# Sequence changes and predicted binding of an antibody Fv to a hemerythrin HHE protein

The target was the hemerythrin HHE cation-binding protein from Pseudomonadota, and the binder was an antibody Fv made of VH and VL.

Target sequence: MKRSPVLLTLSREHHRALVLALRIARCHDGAGQAALRHSVPRIFRDELVPHFQEEEQGVLPQLVMAGESALVQRTLEEHRQMRDLVARLESGDLSSLKPFAILLKAHIQFEERELFATAQAVLPSHYLDQHD

Starting Fv, with each chain numbered sequentially as shown: VH: DVQLQESGPSLVKPSQTLSLTCSVTGDSVTNFGWSWIRKFPGNRLEYMGYVYYNGKTKYNPSLKSRISITRDTSKNQYYLDLNSVTTEDTATYYCANGHGDYWGQGTLVTVSA VL: DIVLTQSPATLSVTPGNSVSLSCRASQSVYGYLHWYQQKSHESPRLLIKAASELMSGIPSRFSGSGSGTDFTLSINSVETEDFGMYFCQQYLSDPHTFGGGTKLEIK

Predicted complex (target, then binder):
């Protein structure tokens, strides 16, 4: 999909996040889940939290100003839910692995299909054409 | 620098329509969203509504169908119309950009018979 | 509507002392909260955007903190030009709403 510069970096990061969701979904054995208990929080902190913060400090405030508060609130709520699931995983609740993978995949699809598509359609070109 | 200036009547009779103009200089009215805010006696602020840069509007439900916000891109202005006013609509009216960093000086509108 | 409750309603302070102003939201606004100052016969001035981001030209003695439902505006070493009204505003949920204000006055 063709993305404006401001969204392009965010879209590229979605690929690695989808790979993570798939790894969790394919994992059915206890040893693999125990390994994911340690690697998922690290990946989340190092890659997804900065990704969420970039959205929360950049495109989401712009979308509020463009009248898309409902999309923004959904994005923020899904970010909160994922933070909560990872915190439960860190505390030893392996049952949060599969819900996290399901939410992460659905969230990325929502961002690509609805959030970023709307941003590309409604935000002013002077914002969208910014480069990193 | 962006500058905003309210203009319109200072006295309106009950049941009439209050009409205000915000003149914008220093940037195009189409580059941002723009709002109307009012301050009642007693220092209560109320966000009245907003016109987005694409021309869509969102109004405070408390004003229901009484409010209309429009713009004229050729004059670089946007407008407030508030229908069927009562004395409870007496307030200082401000125009502001959507980011909240530029405000007009405010205009006091009194609704009185 | 999201209700913003500011406390105290009035805060009397001797210049040079530090103060904190509270704003509480009835539901989470995450970081989508602004702080404004309004002096007599002036328009509101944006001090802090997005809960903690100090606007250009605002003195560094002002700072904002908090997220979710509890927010604080802090003024270190209040100066005489700081007296006036302070408002918080949430801009996440429609309609956008303001707090009732805190009056900062000389003691």
């Amino acid at each position: 999909m063709k993305r404006s510069p401001v969204l392009l970096t965010l879209s590229r990061e979605h690929h690695r996040a989808l790979v993570l969701a798939l790894r969790i979904a394919r994992c059915h054995d206890g040893a693999g889940q125990a390994a994911l208990r340690h690697s998922v929080p690290r990946i989340f902190r190092d890659e997804l939290v900065p990704h969420f913060q970039e959205e929360e400090q950049g495109v989401l405030p712009q979308l509020v100003m463009a009248g898309e508060s409902a999309l923004v609130q959904r994005t923020l709520e899904e970010h909160r839910q994922m933070r909560d699931l990872v915190a439960r995983l860190e505390s030893g609740d392996l049952s949060s692995l599969k819900p996290f993978a399901i939410l992460l995949k659905a969230h990325i699809q929502f961002e690509e299909r609805e959030l970023f598509a709307t941003a590309q359609a409604v935000l002013p070109s002077h914002y969208l054409d910014q480069h990193d | 620098d962006v500058q905003l200036q309210e203009s319109g009547p200072s006295l309106v009779k009950p049941s009439q329509t209050l009409s205000l103009t915000c003149s914008v200089t220093g940037d195009s009215v189409t580059n941002f969203g723009w709002s109307w805010i009012r301050k009642f006696p007693g220092n209560r602020l109320e966000y009245m509504g907003y016109v987005y840069y694409n021309g869509k509007t969102k109004y405070n439900p408390s004003l229901k169908s009484r409010i209309s916000i429009t713009r004229d891109t050729s004059k670089n202005q946007y407008y407030l119309d508030l229908n069927s006013v009562t004395t409870e609509d007496t307030a200082t009216y401000y125009c502001a950009n959507g980011h909240g960093d530029y405000w007009g000086q405010g205009t006091l509108v009194t609704v009185s018979a | 509507d999201i209700v913003l409750t500011q406390s105290p309603a009035t805060l009397s302070v001797t210049p040079g002392n530090s103060v904190s102003l509270s704003c509480r939201a009835s539901q989470s606004v995450y970081g989508y909260l602004h702080w404004y100052q309004q002096k007599s016969h002036e328009s509101p001035r944006l001090l802090i955007k997005a809960a903690s981001e100090l606007m250009s030209g605002i003195p560094s003695r002002f700072s904002g903190s908090g997220s979710g439902t509890d927010f604080t505006l802090s003024i270190n070493s209040v100066e005489t030009e700081d007296f006036g009204m302070y408002f918080c505003q949430q801009y996440l949920s429609d309609p956008h709403t303001f707090g009732g204000g805190t009056k900062l006055e000389i003691k």

Every structure, contact and binding outcome below was computed from predicted models; nothing was measured in a laboratory.

## 1. VL His96Trp

The first round made the swap His96Trp in CDR-L3 of VL. It was predicted to strengthen binding by a large margin over the starting Fv, and the Trp96 design became the parent. His96 had held no steady contact with the target, whereas Trp96 lay against target Val64 and Met65, on a helix. A likely reason is that a broad aromatic ring suits this nonpolar surface better than the smaller, more polar histidine. Elsewhere, VL Tyr32 added contacts with target Glu56 and Pro61, and VH Phe32 reached target Gln62, while VH Tyr52 lost its contact with target Gly67.

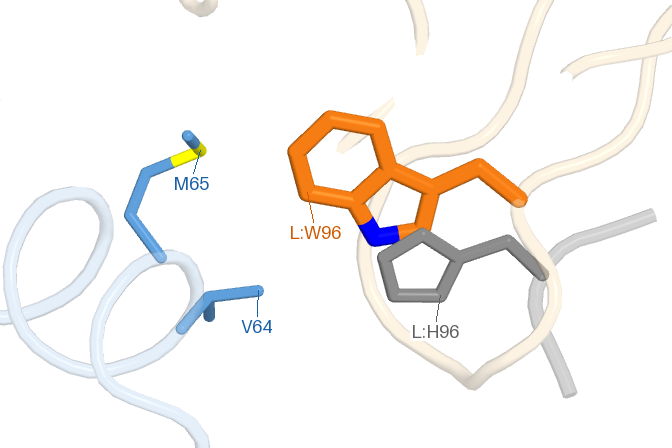
VL His96Trp beside target Val64 and Met65, with the old side chain in gray, the new one in orange and the target's residues in blue. In every panel, a dashed line is a polar contact in that particular model; the discussion ignores those that don't recur across predictions.

## 2. VL Trp96Val

The same VL position was then changed again, by the swap Trp96Val. This was predicted to weaken binding greatly, so the parent kept Trp96. In the parent, Trp96 covered target Val64 and Met65. With Val96 the model gave no reliable placement of the binder, so no new contacts could be read. Valine is nonpolar too, which suggests that greasiness alone was not enough here and that the size of the aromatic side chain mattered.

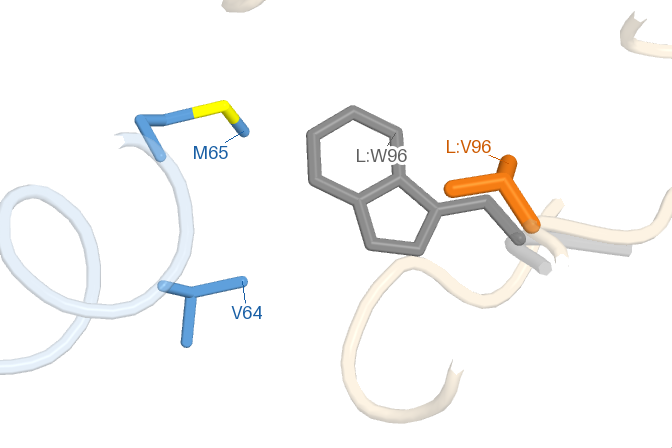
VL Trp96Val, shown with target Val64 and Met65.

## 3. VL Tyr32Trp

This round moved to CDR-L1 of VL with the swap Tyr32Trp. Binding was predicted to weaken greatly, and the parent was unchanged. Tyr32 was among the best-connected residues of the parent: its side chain hydrogen-bonded to the backbone of target Glu56 and lay against target Pro61, Val64, Val72 and Leu76. The Trp32 model did not settle into a dependable pose. Tryptophan is also aromatic, but it is larger and has no hydroxyl, so the site may depend on tyrosine's particular size and polarity.

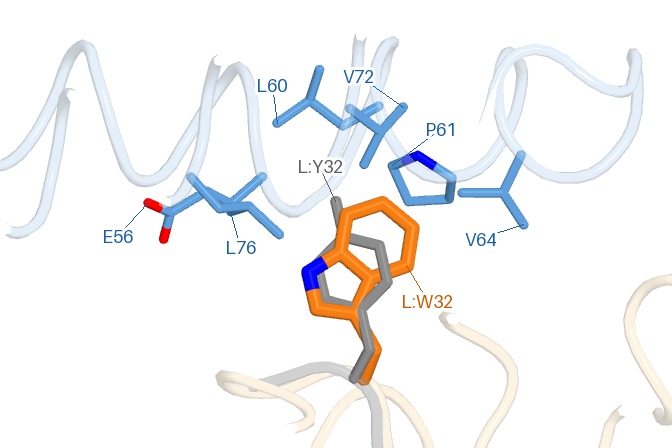
VL Tyr32Trp, with target Glu56, Leu60, Pro61, Val64, Val72 and Leu76 drawn.

## 4. VL Tyr32Arg

Here VL Tyr32 was replaced by a charged residue, in the swap Tyr32Arg. The design was predicted to bind far more weakly than the parent, which therefore stayed in place. The aromatic ring that had rested on target Pro61, Val64, Val72 and Leu76 was gone, and the computed complex could not be trusted to show where Arg32 went. Arginine is long and positively charged, and the probable difficulty is that a charge is poorly matched to such nonpolar neighbors, even with target Glu56 close by.

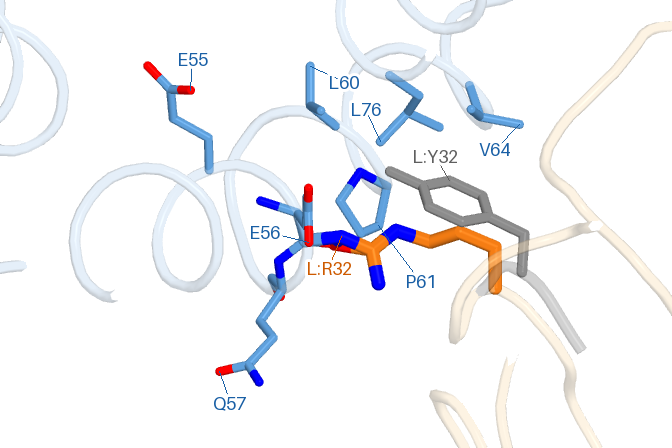
VL Tyr32Arg, with target Glu55, Glu56, Gln57, Leu60, Pro61, Val64 and Leu76 drawn.

## 5. VL Tyr32Pro

The next swap at this VL position was Tyr32Pro. It too was predicted to weaken binding by a wide margin, and Tyr32 was retained in the parent. Proline is nonpolar, but it is small and has neither an aromatic ring nor a hydroxyl. It probably could not replace either the hydrogen bond to the backbone of target Glu56 or the broad contact with the target's nonpolar side chains. Once again the prediction offered no firm pose from which to read replacement contacts.

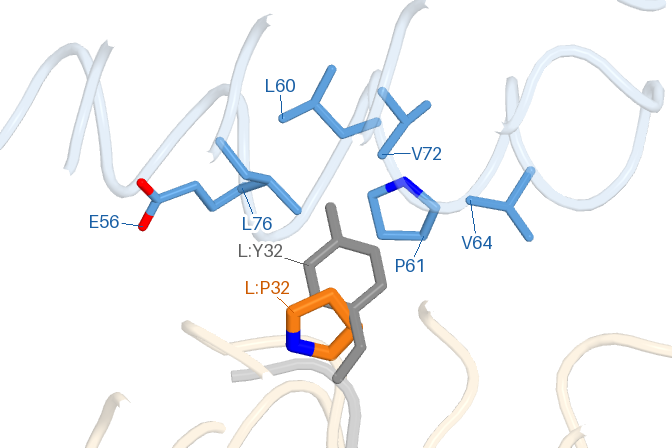
VL Tyr32Pro, with target Glu56, Leu60, Pro61, Val64, Val72 and Leu76 drawn.

## 6. VL Ser93Thr

Attention returned to CDR-L3 of VL with the swap Ser93Thr. Predicted binding was essentially unchanged, and the parent kept Ser93. Both residues only grazed target Gln73, a helix residue at the edge of the VL contact. Threonine keeps serine's hydroxyl and adds one methyl group, a small change that appears to have made little difference at so light a contact. The contact between VH Phe32 and target Gln62 disappeared in the new model, with no visible cost to the prediction.

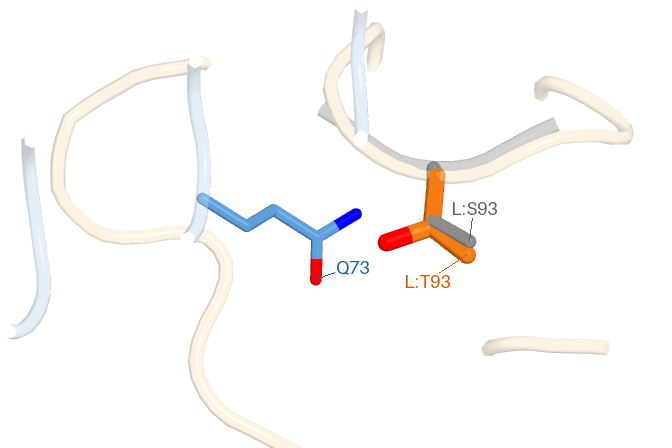
VL Ser93Thr, shown with target Gln73.

## 7. VH Gly98Asn

This round turned to CDR-H3 of VH, with the swap Gly98Asn. It was predicted to strengthen binding plainly, and the Asn98 design became the new parent. Residue 98 itself explains little, since both Gly98 and Asn98 made only slight contact with target Met65. The larger changes were in CDR-H2. VH Tyr52 touched target Gly67 again, VH Lys56 formed a salt bridge with target Glu68, and the VH Lys58 side chain hydrogen-bonded to the backbone of Gly67. In exchange, VH Tyr50 lost its contacts with Met65, and VH Phe32 lost Gln62. The benefit may have come through this rearrangement, but the contacts do not prove it.

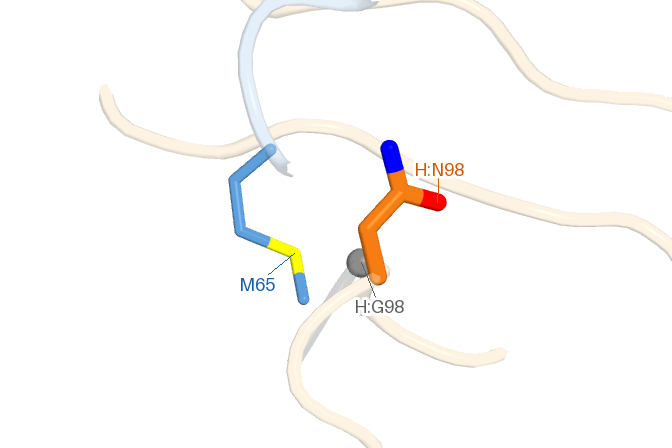
VH Gly98Asn, with the old binder laid onto the new pose and target Met65 drawn.

## 8. VL Asp94Tyr

In CDR-L3 of VL, the swap Asp94Tyr was tried. Binding was predicted to weaken plainly, leaving the parent as it was. Asp94 had made a light contact with target Ser69, while Tyr94 held no steady contact at all. The whole pose shifted: VH Lys56 lost its salt bridge with target Glu68, and VH Lys58 and Tyr52 both let go of target Gly67. New contacts from VH Tyr50 and Asn98 to target Met65, and from VL Tyr30 to target Glu77, did not make up for this in the prediction. The bulk of tyrosine may have been hard to accommodate where a small acidic residue had been.

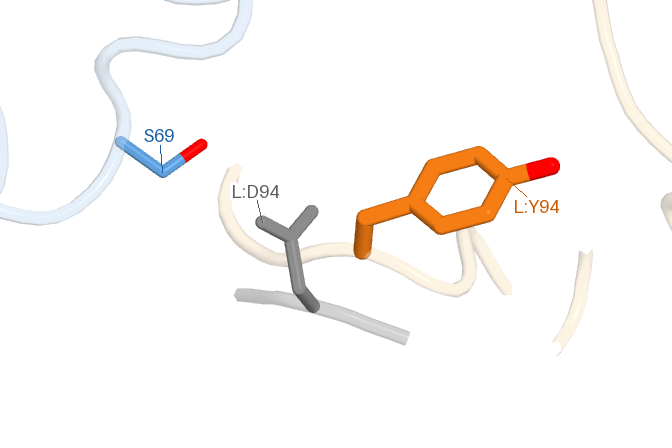
VL Asp94Tyr, shown with target Ser69.

## 9. VH Tyr52Phe

The swap Tyr52Phe, in CDR-H2 of VH, removed a single hydroxyl group. The prediction showed no real change in binding, and the parent retained Tyr52. Both side chains lay against target Met65, Ala66 and Gly67, where a helix gives way to a loop. Because phenylalanine kept the aromatic ring and all of these contacts, the likely reading is that the ring did the work at this position and the hydroxyl added little.

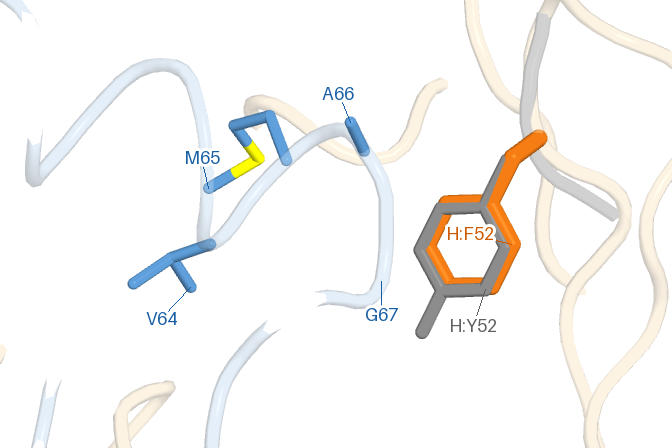
VH Tyr52Phe, with target Val64, Met65, Ala66 and Gly67 drawn.

## 10. VH Asn98Trp

CDR-H3 of VH was revisited with the swap Asn98Trp. This was predicted to weaken binding greatly, so Asn98 stayed in the parent. Trp98 did make a fuller contact with target Met65 than Asn98 had, but other contacts were lost around it. VH Tyr52 left target Gly67, the salt bridge between VH Lys56 and target Glu68 broke, and VL Tyr91 came away from Met65. A plausible inference is that so large a side chain displaced neighbors that had been sharing the same patch.

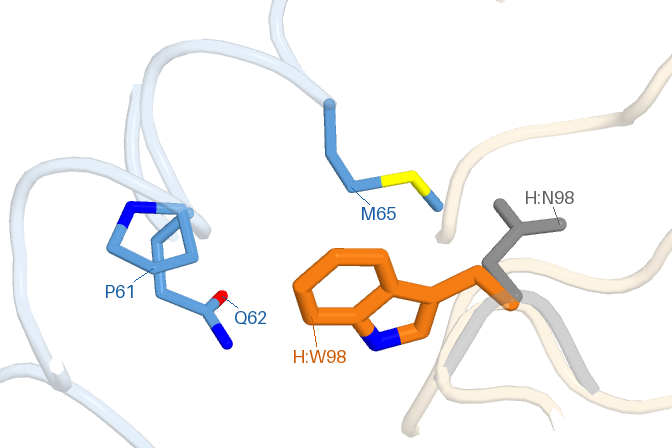
VH Asn98Trp, with the old binder laid onto the new pose and target Pro61, Gln62 and Met65 drawn.

## 11. VL Leu92Gly

The swap Leu92Gly stripped a side chain from CDR-L3 of VL. Predicted binding was plainly weaker, and the parent kept Leu92. The leucine side chain had rested on target Gln73, while the backbone of residue 92 hydrogen-bonded to target Ser69. With Gly92, that backbone bond moved to Gln73 and the side-chain contact vanished. VL Tyr32, Tyr91 and Trp96 picked up some contacts, though VH Lys56 lost its salt bridge with target Glu68. The missing nonpolar side chain probably accounts for at least part of the loss.

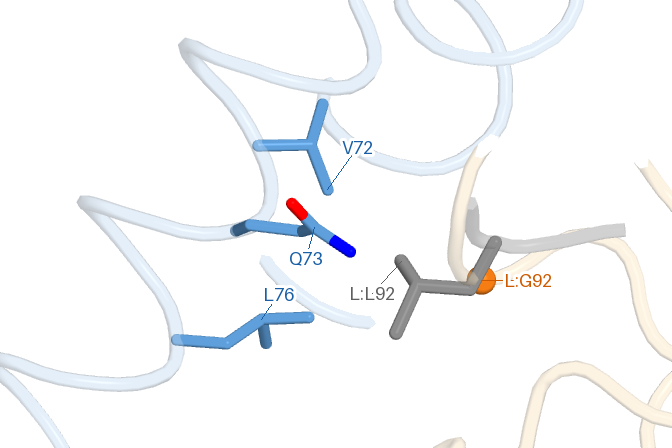
VL Leu92Gly, with target Val72, Gln73 and Leu76 drawn.

## 12. VH Asn54Leu

Next came the swap Asn54Leu in CDR-H2 of VH. Binding was predicted to stay about the same, and the parent did not change. Asn54 had brushed against target Ala66 and Val122, and Leu54 settled more firmly against Val122. Two nonpolar side chains meeting would normally be welcome, yet the added contact brought no predicted benefit, and the contacts do not show why.

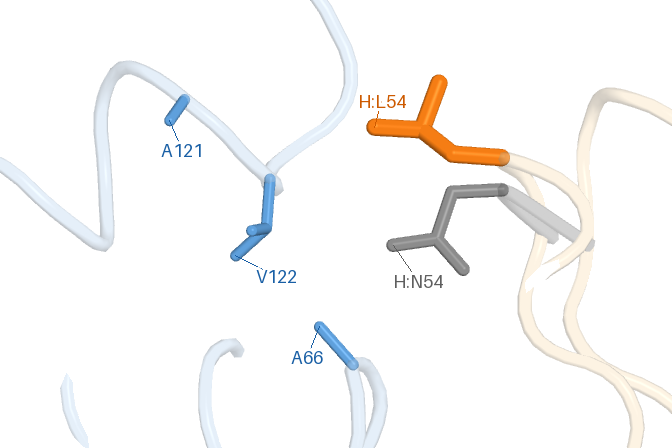
VH Asn54Leu, with target Ala66, Ala121 and Val122 drawn.

## 13. VH Tyr53Met

At the neighboring VH position, the swap was Tyr53Met. It left predicted binding about where it had been, and the parent kept Tyr53. The tyrosine side chain had hydrogen-bonded to the backbone of target Val122 and Leu123 and had also touched Leu123 and Pro124. Met53 kept only the contact with Pro124, and the salt bridge between VH Lys56 and target Glu68 was lost as well. Since the prediction held steady, none of these lost contacts seems to have been essential.

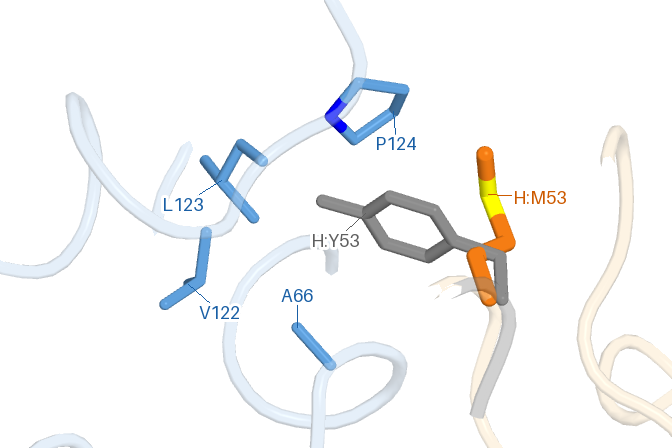
VH Tyr53Met, with target Ala66, Val122, Leu123 and Pro124 drawn.

## 14. VL Tyr32Met

VL position 32 was tested again, now in the Asn98 parent, with the swap Tyr32Met. Binding was predicted to weaken greatly, and the parent was kept. Tyr32 touched target Val64 and Leu76 in this parent. Met32 touched both of them and also Pro61 and Val72, so its own contacts do not explain the drop. VH Lys56 and Lys58 lost their polar contacts with target Glu68 and Gly67, which may have contributed. The round shows that a longer list of contacts does not guarantee a better prediction.

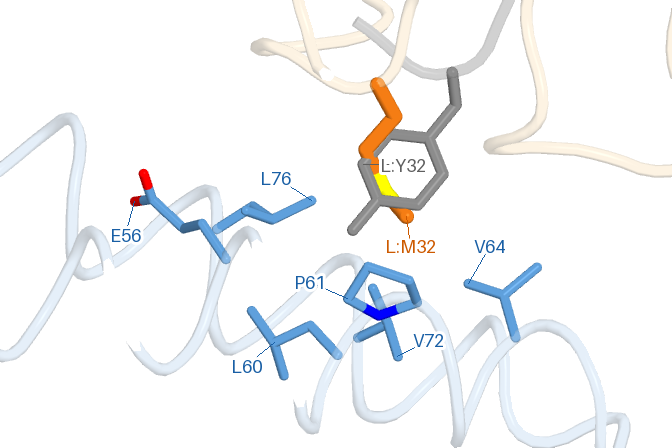
VL Tyr32Met, with target Glu56, Leu60, Pro61, Val64, Val72 and Leu76 drawn.

## 15. VL Tyr32Ile

The swap Tyr32Ile put a branched nonpolar residue at the same VL position. It was predicted to weaken binding greatly, and Tyr32 again remained in the parent. The model produced no credible arrangement for Ile32, so only the loss of tyrosine's contacts with target Val64 and Leu76 can be described. Isoleucine is nonpolar but lacks both the ring and the hydroxyl, and the likely inference is that matching the target's greasiness was not sufficient.

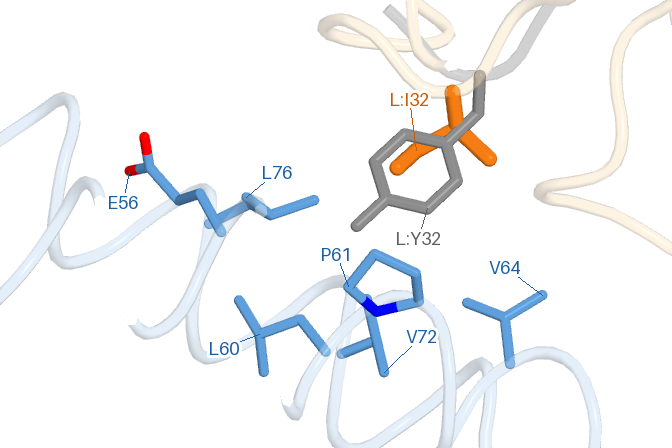
VL Tyr32Ile, with target Glu56, Leu60, Pro61, Val64, Val72 and Leu76 drawn.

## 16. VL Tyr30Phe

Also in CDR-L1 of VL, the swap Tyr30Phe was made. The prediction barely distinguished it from the parent, which kept Tyr30. Tyr30 had rested on target Leu76 and hydrogen-bonded to target Glu77, both on a helix. Phe30 kept the contact with Leu76 but, without a hydroxyl, lost the hydrogen bond. That bond therefore seems to have contributed little to the predicted binding.

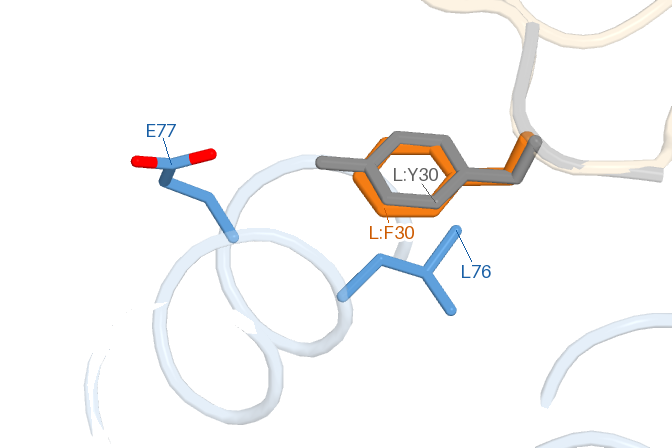
VL Tyr30Phe, shown with target Leu76 and Glu77.

## 17. VH Gly33Ser

This round made the swap Gly33Ser in CDR-H1 of VH. It was predicted to strengthen binding plainly, and the Ser33 design became the parent. Gly33 had made no steady contact, while the Ser33 side chain hydrogen-bonded to the backbone of target Met65. This new polar contact, from a side chain small enough to fit, is a reasonable explanation. Other contacts shifted too: VH Asn31 reached target His126, VL Tyr32 touched Val72 and VL Trp96 regained Val64. VH Tyr53 lost its hydrogen bond to the backbone of Val122, and VH Lys56 its salt bridge with Glu68.

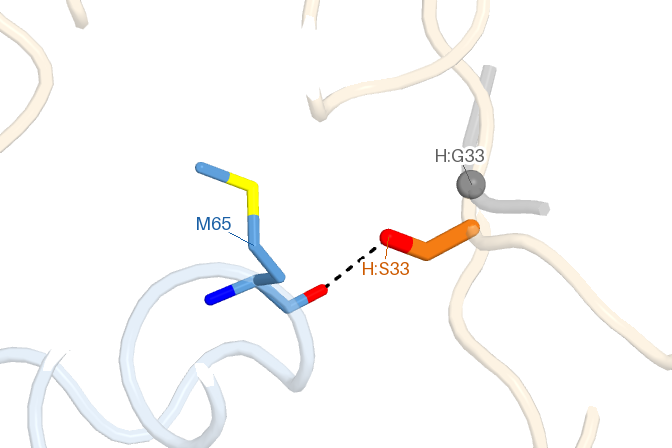
VH Gly33Ser, shown with target Met65.

## The final design

The best design overall was the Ser33 parent, which carried VL His96Trp, VH Gly98Asn and VH Gly33Ser. It was predicted to bind far more strongly than the starting Fv.

Final Fv: VH: DVQLQESGPSLVKPSQTLSLTCSVTGDSVTNFSWSWIRKFPGNRLEYMGYVYYNGKTKYNPSLKSRISITRDTSKNQYYLDLNSVTTEDTATYYCANNHGDYWGQGTLVTVSA VL: DIVLTQSPATLSVTPGNSVSLSCRASQSVYGYLHWYQQKSHESPRLLIKAASELMSGIPSRFSGSGSGTDFTLSINSVETEDFGMYFCQQYLSDPWTFGGGTKLEIK

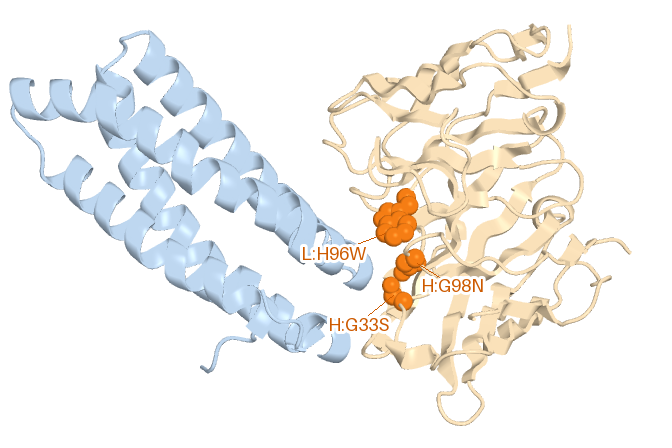
The whole final complex, with the target in pale blue, the binder in pale orange and the side chains that differ from the start as orange spheres.

## What this target wants from a binder

The predictions favor a binder that covers the target's nonpolar helix surface around Val64, Met65, Val72 and Leu76 with well-fitted aromatic side chains from VL. Tyrosine at VL 32 was the clearest requirement: Trp, Arg, Pro, Met and Ile were all predicted to be far weaker. At VL 96, a large aromatic residue was favored, with Trp well ahead of both His and Val.

Around Met65, the predictions favor small polar residues from VH. Serine at VH 33 and asparagine at VH 98 each did better than glycine, although the reason for the gain at 98 remains unclear. Tryptophan at 98 is best avoided, even though it touched Met65 more fully. In CDR-L3, leucine at VL 92 was preferred to glycine, and aspartate at VL 94 to tyrosine; in the final model, Asp94 hydrogen-bonded to target Ser69.

Other positions were more forgiving. The single swaps tried at VH 52, 53 and 54 and at VL 30 and 93 changed little, so these sites may offer room for variation. The salt bridge from VH Lys56 to target Glu68 was not essential either, as it was absent from the final design. The broader lesson is to judge a swap by how the whole interface responds, because added contacts at one residue did not reliably bring stronger predicted binding.